# Side-chain swaps in a minibinder against an SCP2 domain-containing protein

A methionine, flanked by a serine and a valine, stood out in the largely nonpolar site on the target, an SCP2 domain-containing protein from unclassified Acidobacteriota. All structures, and all verdicts on binding, came from computation rather than measurement.

Target sequence: MTTEILSEAWAQAWSEALNGSESYRTAAAGWEGAVAVAVRGEPARGIEARAVLLDLWHGACRAARVAGPGDLETARFILTADAATWVELLRGGLDPVPAVMSGRLELTKGSVMSLLPHVAAAKELVAVGRSLPATLPPGWPAP

Starting binder: SEAEDDADFAEFERRIRRTGAVPAEQLEAILRFVRRKKPRLFEKNRERMRALYEEVKAREEARQ

Here is the predicted structure of the unmutated complex.
Amino acid sequence: MTTEILSEAWAQAWSEALNGSESYRTAAAGWEGAVAVAVRGEPARGIEARAVLLDLWHGACRAARVAGPGDLETARFILTADAATWVELLRGGLDPVPAVMSGRLELTKGSVMSLLPHVAAAKELVAVGRSLPATLPPGWPAP
Amino acid sequence: SEAEDDADFAEFERRIRRTGAVPAEQLEAILRFVRRKKPRLFEKNRERMRALYEEVKAREEARQ
């Protein structure tokens, strides 16, 4: 099923794929804490700010949804980027490690030092996201 | 804090040694980032970081 990036259906698809991935389960076995992924709004392009929460715990995704304010307060980490960067990350044109190191994928909540022990989990999280058939929300740049 | 940074780096070091998922090129980028953002942590651990990089690079070359 093809889902729109950052929709409820997309969040659910990502959660299901994560829970079905042995590679993710192994890489993320030690991870504790919810992660929100967020796009910056761009009013001139009609791009709405939005986020998805992934309730990640010991190699599983326990819940996933479009994030509300309470979810952003609960999240241990929030990773924020513009739409163009998300397209590059999810289509395989940009690796998450270089993206964070360059600031293109900004850690707007949480400590980057706290993420460093988990780079393998982060890479696998994105790899699973890339496997999802996805469509671009309105205004997002086409590849 | 410095104590949290030290603990996070020690865990990073352990995990990098256990896994081949992080190529030497990406490790180098991470270490340059640490040097820029956490210069005291970098200087305190300069020899450990060099040793870690060389270990990962040697492991990667042995696999090729």

That methionine, Met113, initially met Asp8, Lys38 and Leu41 of the 64-residue, three-helix binder. The binder's first helix also covered target Pro117, while its second lay across target Val97, Met101 and Val112. Below, residues numbered 95 or higher always belong to the target.

## Round 1: positions 34 and 38

Swapping Val34 to Phe and Lys38 to Phe made the modelled interaction much stronger. In the second helix, Val34 had only grazed target Met113 and Leu116, whereas Phe34 rested against both. In the following loop, Phe38 kept the lysine's contact with Met113 and added Val112. Aromatic rings plausibly suited this nonpolar patch, though neither swap was tested alone. Both were carried forward.

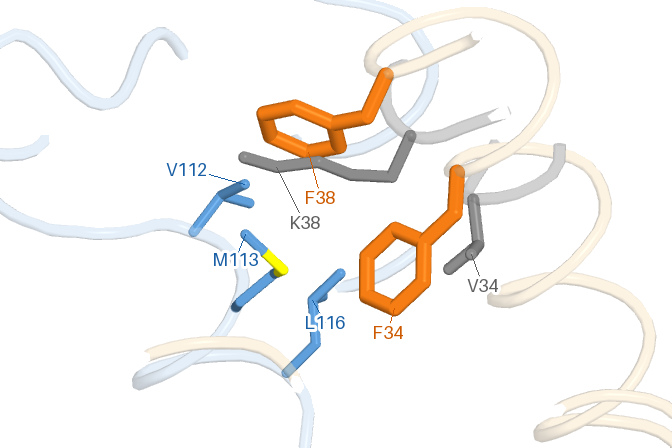
Lys38 to Phe and Val34 to Phe beside target Val112, Met113 and Leu116, with old side chains gray, new ones orange and target residues blue. Dashes in these pictures mark polar contacts in a single prediction; the discussion ignores those that don't recur across predictions.

## Round 2: positions 15 and 34

With Arg15 to Ser and Phe34 to Val, predicted binding was greatly reduced. Ser15, in the first helix, still touched target Pro117 but lacked the arginine's reach to His118. Val34 kept Met113 and lost Leu116. The two shortenings could not be weighed separately here, and neither was kept.

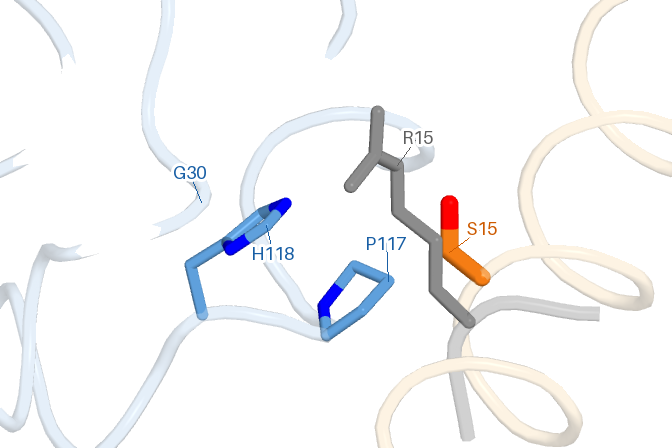
Arg15 to Ser, with target Gly30, Pro117 and His118.

## Round 3: positions 12 and 38

Phe12 to Tyr and Phe38 to Leu left the modelled interaction far weaker. Phe12 had lain against target Pro117, and Phe38 against Val112 and Met113. The variant could not be placed reliably, so any penalty from the added hydroxyl or the lost ring remained conjecture.

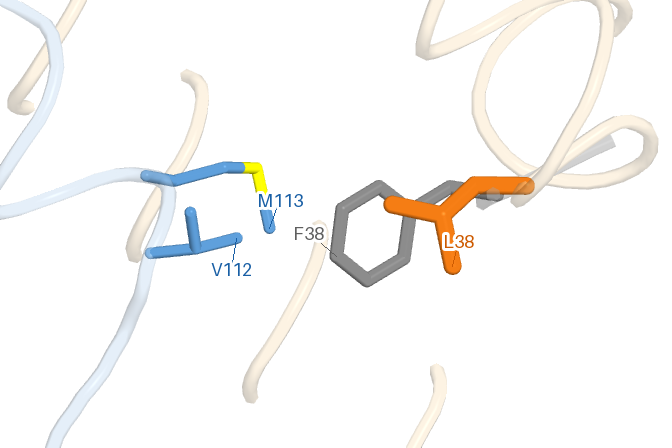
Phe38 to Leu, overlaid on the earlier pose near target Val112 and Met113.

## Round 4: positions 8, 19, 22 and 26

Together, Asp8 to Asn, Thr19 to Gly, Val22 to Phe and Gln26 to Glu improved predicted binding. Asn8 traded a hydrogen bond to target Ser111 for one to the Met113 backbone and also reached Pro117. In the first loop, Phe22 settled on Val119, which valine had merely brushed, while position 19 had no lasting contact before or after.

Gln26 had rested on Val119 in the running best; Glu26 met Val97 and formed a salt bridge with Lys123, although near the like-charged Asp95. The charge pair and larger ring may both have helped. This variant became the running best.

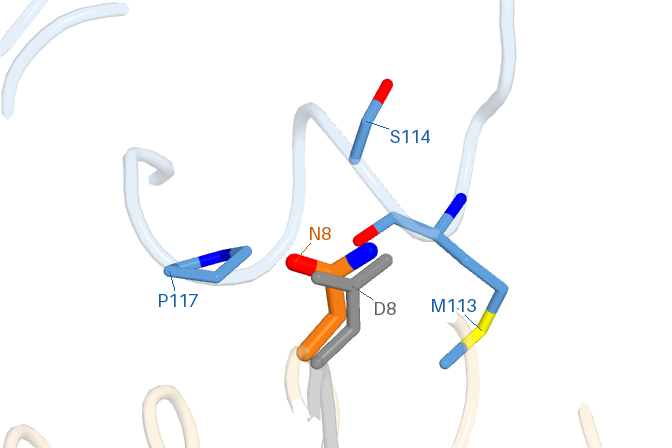
Asp8 to Asn near target Met113, Ser114 and Pro117, with the old binder overlaid on the new pose.

## Round 5: positions 26 and 29

Glu26 to Val with Ala29 to Phe sharply reduced predicted binding, and no dependable pose emerged. Valine could not retain the salt bridge to target Lys123, and phenylalanine added bulk where alanine had touched Met101. Either might have contributed.

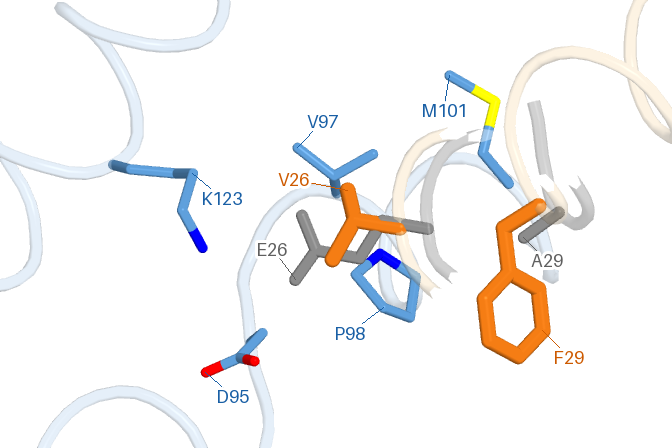
Glu26 to Val and Ala29 to Phe, with target Asp95, Val97, Met101 and Lys123.

## Round 6: positions 15 and 34

After Arg15 to Gly and Phe34 to Ile, the modelled interaction became much weaker. Arg15 had leaned on target Pro117 and hydrogen-bonded to its backbone; glycine did neither and may also have loosened the first helix. Ile34 held Leu116 but gave up Met113. The running best stood.

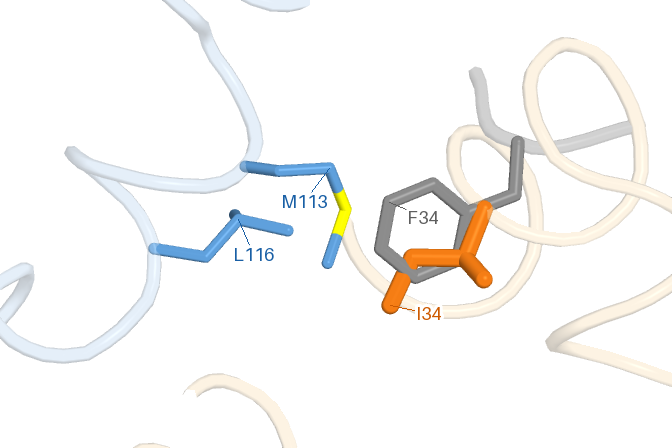
Phe34 to Ile beside target Met113 and Leu116.

## Round 7: positions 8, 12, 13 and 49

Asn8 to Val, Phe12 to Glu, Glu13 to Leu and Met49 to Phe caused a large drop in predicted binding. The binder's placement became uncertain. Valine could not make Asn8's hydrogen bond to target Met113, and glutamate brought charge where Phe12 had met Leu116, probably a poor match. Positions 13 and 49 had not steadily touched the target.

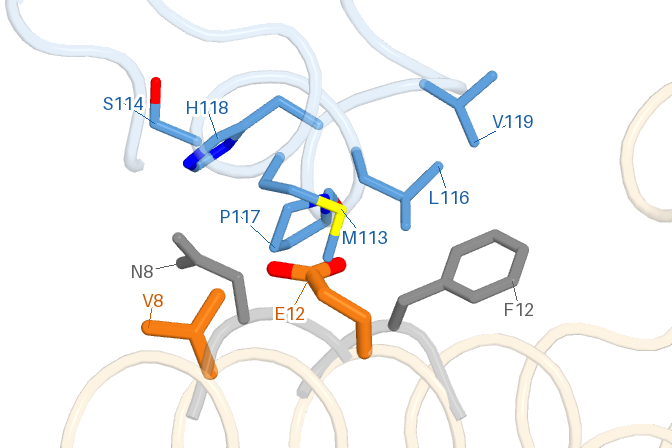
Phe12 to Glu and Asn8 to Val, overlaid on the earlier pose near target Met113, Leu116 and Pro117.

## Round 8: positions 29 and 30

Ala29 to Phe and Ile30 to Ser greatly weakened the modelled interaction. Ile30 had spanned target Val97, Met101 and Leu116, so a small polar serine probably left that nonpolar surface poorly covered. Without a trustworthy pose, this could not be separated from the added bulk beside Met101.

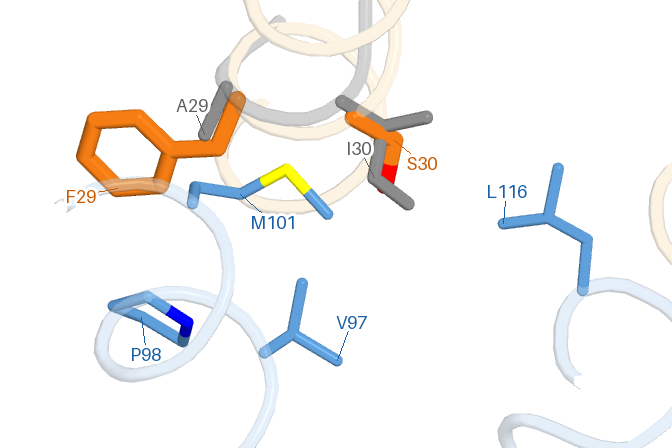
Ile30 to Ser and Ala29 to Phe, with target Val97, Pro98, Met101 and Leu116.

## Round 9: positions 8 and 9

Asn8 to Gln and Phe9 to Tyr left predicted binding essentially unchanged. The longer amide still touched target Met113 but hydrogen-bonded to Ser111 instead of the Met113 backbone, suggesting some freedom in its polar partner. Either ring at position 9 only skimmed Met113. The swaps were not adopted.

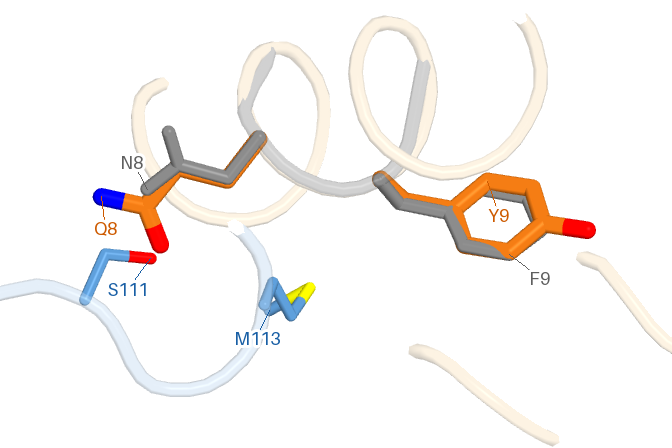
Asn8 to Gln and Phe9 to Tyr near target Ser111 and Met113, with the old binder overlaid on the new pose.

## Round 10: positions 22, 25, 26 and 61

Combining Phe22 to Ile, Glu25 to Ser, Glu26 to Pro and Glu61 to Ala reduced predicted binding severely, leaving no reliable arrangement. The ring on target Val119 and the charge paired with Lys123 were both removed, and proline may have distorted the second helix. Glu25 and Glu61 had lacked persistent target contacts.

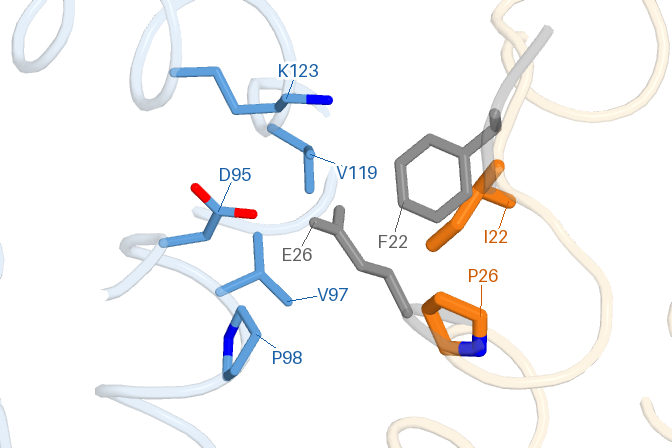
Glu26 to Pro and Phe22 to Ile, with target Asp95, Val97, Val119 and Lys123.

## Round 11: positions 33 and 34

Phe33 to Met and Phe34 to Lys gave a far weaker modelled interaction. Phe33 had covered target Met101 and Val112, and Phe34 had covered Met113 and Leu116. Burying a lysine there would probably be costly, but the new pose was too uncertain to confirm it.

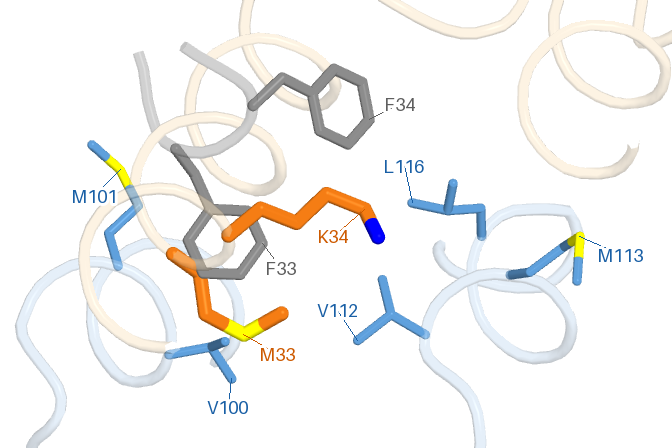
Phe33 to Met and Phe34 to Lys, with target Met101, Val112, Met113 and Leu116.

## Round 12: positions 12 and 36

With Phe12 to Ile and Arg36 to Met, predicted binding fell steeply, and the binder found no convincing position. Methionine could not reproduce Arg36's hydrogen bond to the backbone of target Met101, and branched isoleucine may have fitted Leu116 less well than the flat ring.

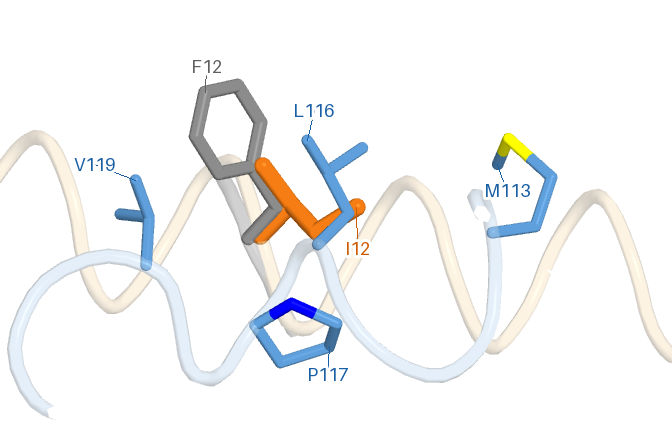
Phe12 to Ile, overlaid on the earlier pose near target Met113, Leu116, Pro117 and Val119.

## Round 13: positions 15 and 29

Arg15 to Phe and Ala29 to Phe made the modelled interaction weaker. Phe15 lay on target Val119 and Ala120, giving up the arginine's packing and hydrogen bond at Pro117. Phe29 retained Met101 and added Pro98. The new nonpolar contacts apparently did not repay what was lost, and neither swap was kept.

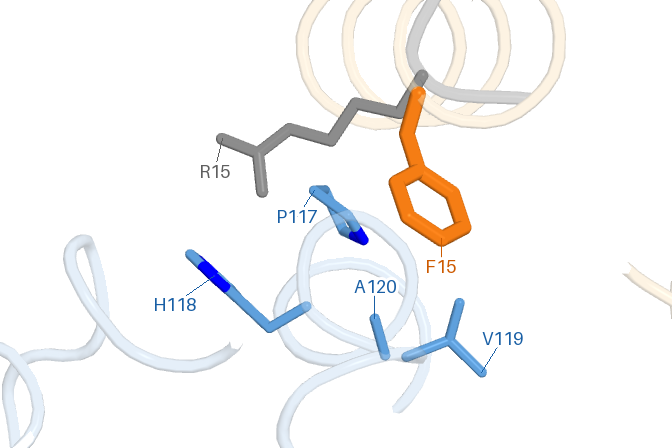
Arg15 to Phe, with target Pro117, His118, Val119 and Ala120.

## Round 14: positions 8, 11, 12 and 22

Asn8 to Glu, Glu11 to Ala, Phe12 to Leu and Phe22 to Leu greatly reduced predicted binding. Glu8 hydrogen-bonded to target Ser114 rather than the Met113 backbone, Ala11 lost Pro117, and Leu22 scarcely reached Val119. These changes seemingly outweighed Leu12's added contact with Pro117 and a new hydrogen bond between the backbone of binder Ala21 and Lys123.

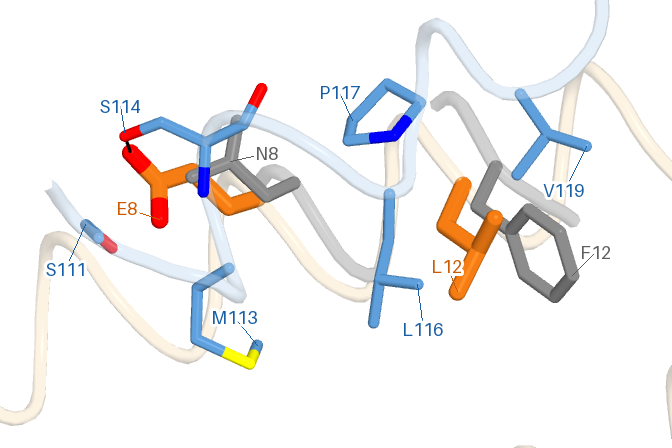
Asn8 to Glu and Phe12 to Leu, with target Met113, Ser114, Leu116 and Pro117.

## Round 15: positions 8 and 22

Following Asn8 to Leu and Phe22 to Arg, the modelled interaction was much weaker and its geometry unresolved. Leucine lacked the amide that had bonded to target Met113, while charged arginine was probably a poor partner for Val119.

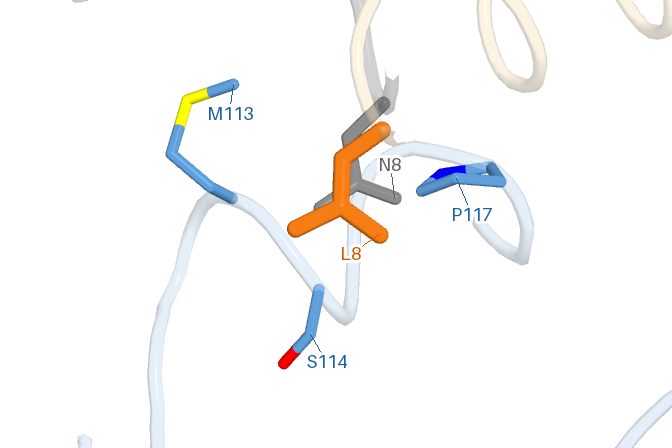
Asn8 to Leu beside target Met113, Ser114 and Pro117.

## Round 16: positions 24 and 34

Ala24 to Leu and Phe34 to Val improved predicted binding. Position 24, in the second helix, had no stable target contact in either form. Val34 kept target Met113 but lost Leu116; elsewhere, binder Phe9 closed onto Met113 and Asn8 lost its hydrogen bond there. These contacts did not readily explain the gain, but it suggested that the ring at position 34 was dispensable. Both swaps entered the running best.

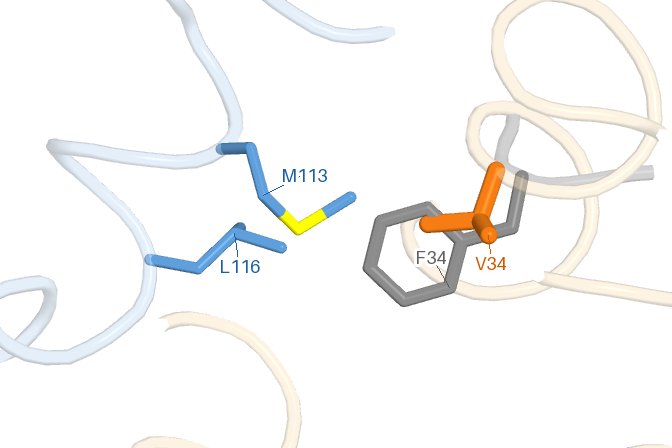
Phe34 to Val beside target Met113 and Leu116.

## Round 17: positions 11, 15, 33 and 34

After Glu11 to Asp, Arg15 to Lys, Phe33 to His and Val34 to Thr, predicted binding was about the same. Asp11 and Lys15 still met target Pro117, with lysine preserving the hydrogen bond to its backbone. His33 covered Met101 and Val112 as phenylalanine had, while Thr34 only grazed Met113. Similar shapes and charges probably accounted for the tolerance. The running best was retained.

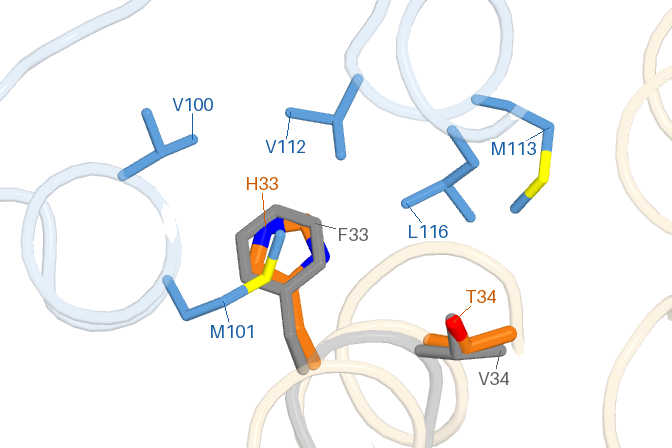
Phe33 to His and Val34 to Thr, with target Met101, Val112, Met113 and Leu116.

## The resulting design and the target's preferences

The best design came from round 16, with predicted binding far stronger than at the start. It carried Asp8 to Asn, Thr19 to Gly, Val22 to Phe, Ala24 to Leu, Gln26 to Glu and Lys38 to Phe; position 34 had returned to valine.

Final binder: SEAEDDANFAEFERRIRRGGAFPLEELEAILRFVRRKFPRLFEKNRERMRALYEEVKAREEARQ

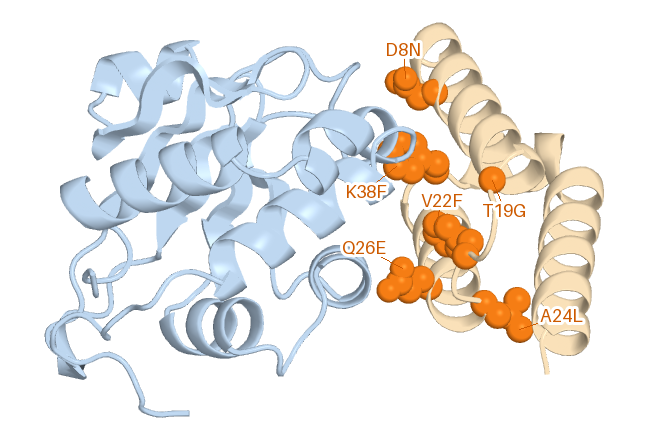
The final complex, with the target pale blue, the binder pale orange and side chains that differ from the start as orange spheres.

The predictions favored broad nonpolar coverage of the target: binder Phe38 on Met113, Phe12 on Leu116, Phe22 on Val119, and Ile30 across Val97, Met101 and Leu116. Either phenylalanine or histidine served at position 33, and valine sufficed at 34. Around this core they favored an amide at 8, a long basic side chain at 15 bonding to the Pro117 backbone, Glu26 paired with Lys123, and Arg36 bonding to the Met101 backbone.

Because swaps always came in groups, these preferences remained inferences. On that basis, the predictions argued against replacing the phenylalanines at 12, 22 or 38, shortening position 15 to serine or glycine, enlarging Ala29 to phenylalanine, removing the acid at 26, or putting serine at 30 or charge at 12, 22 or 34.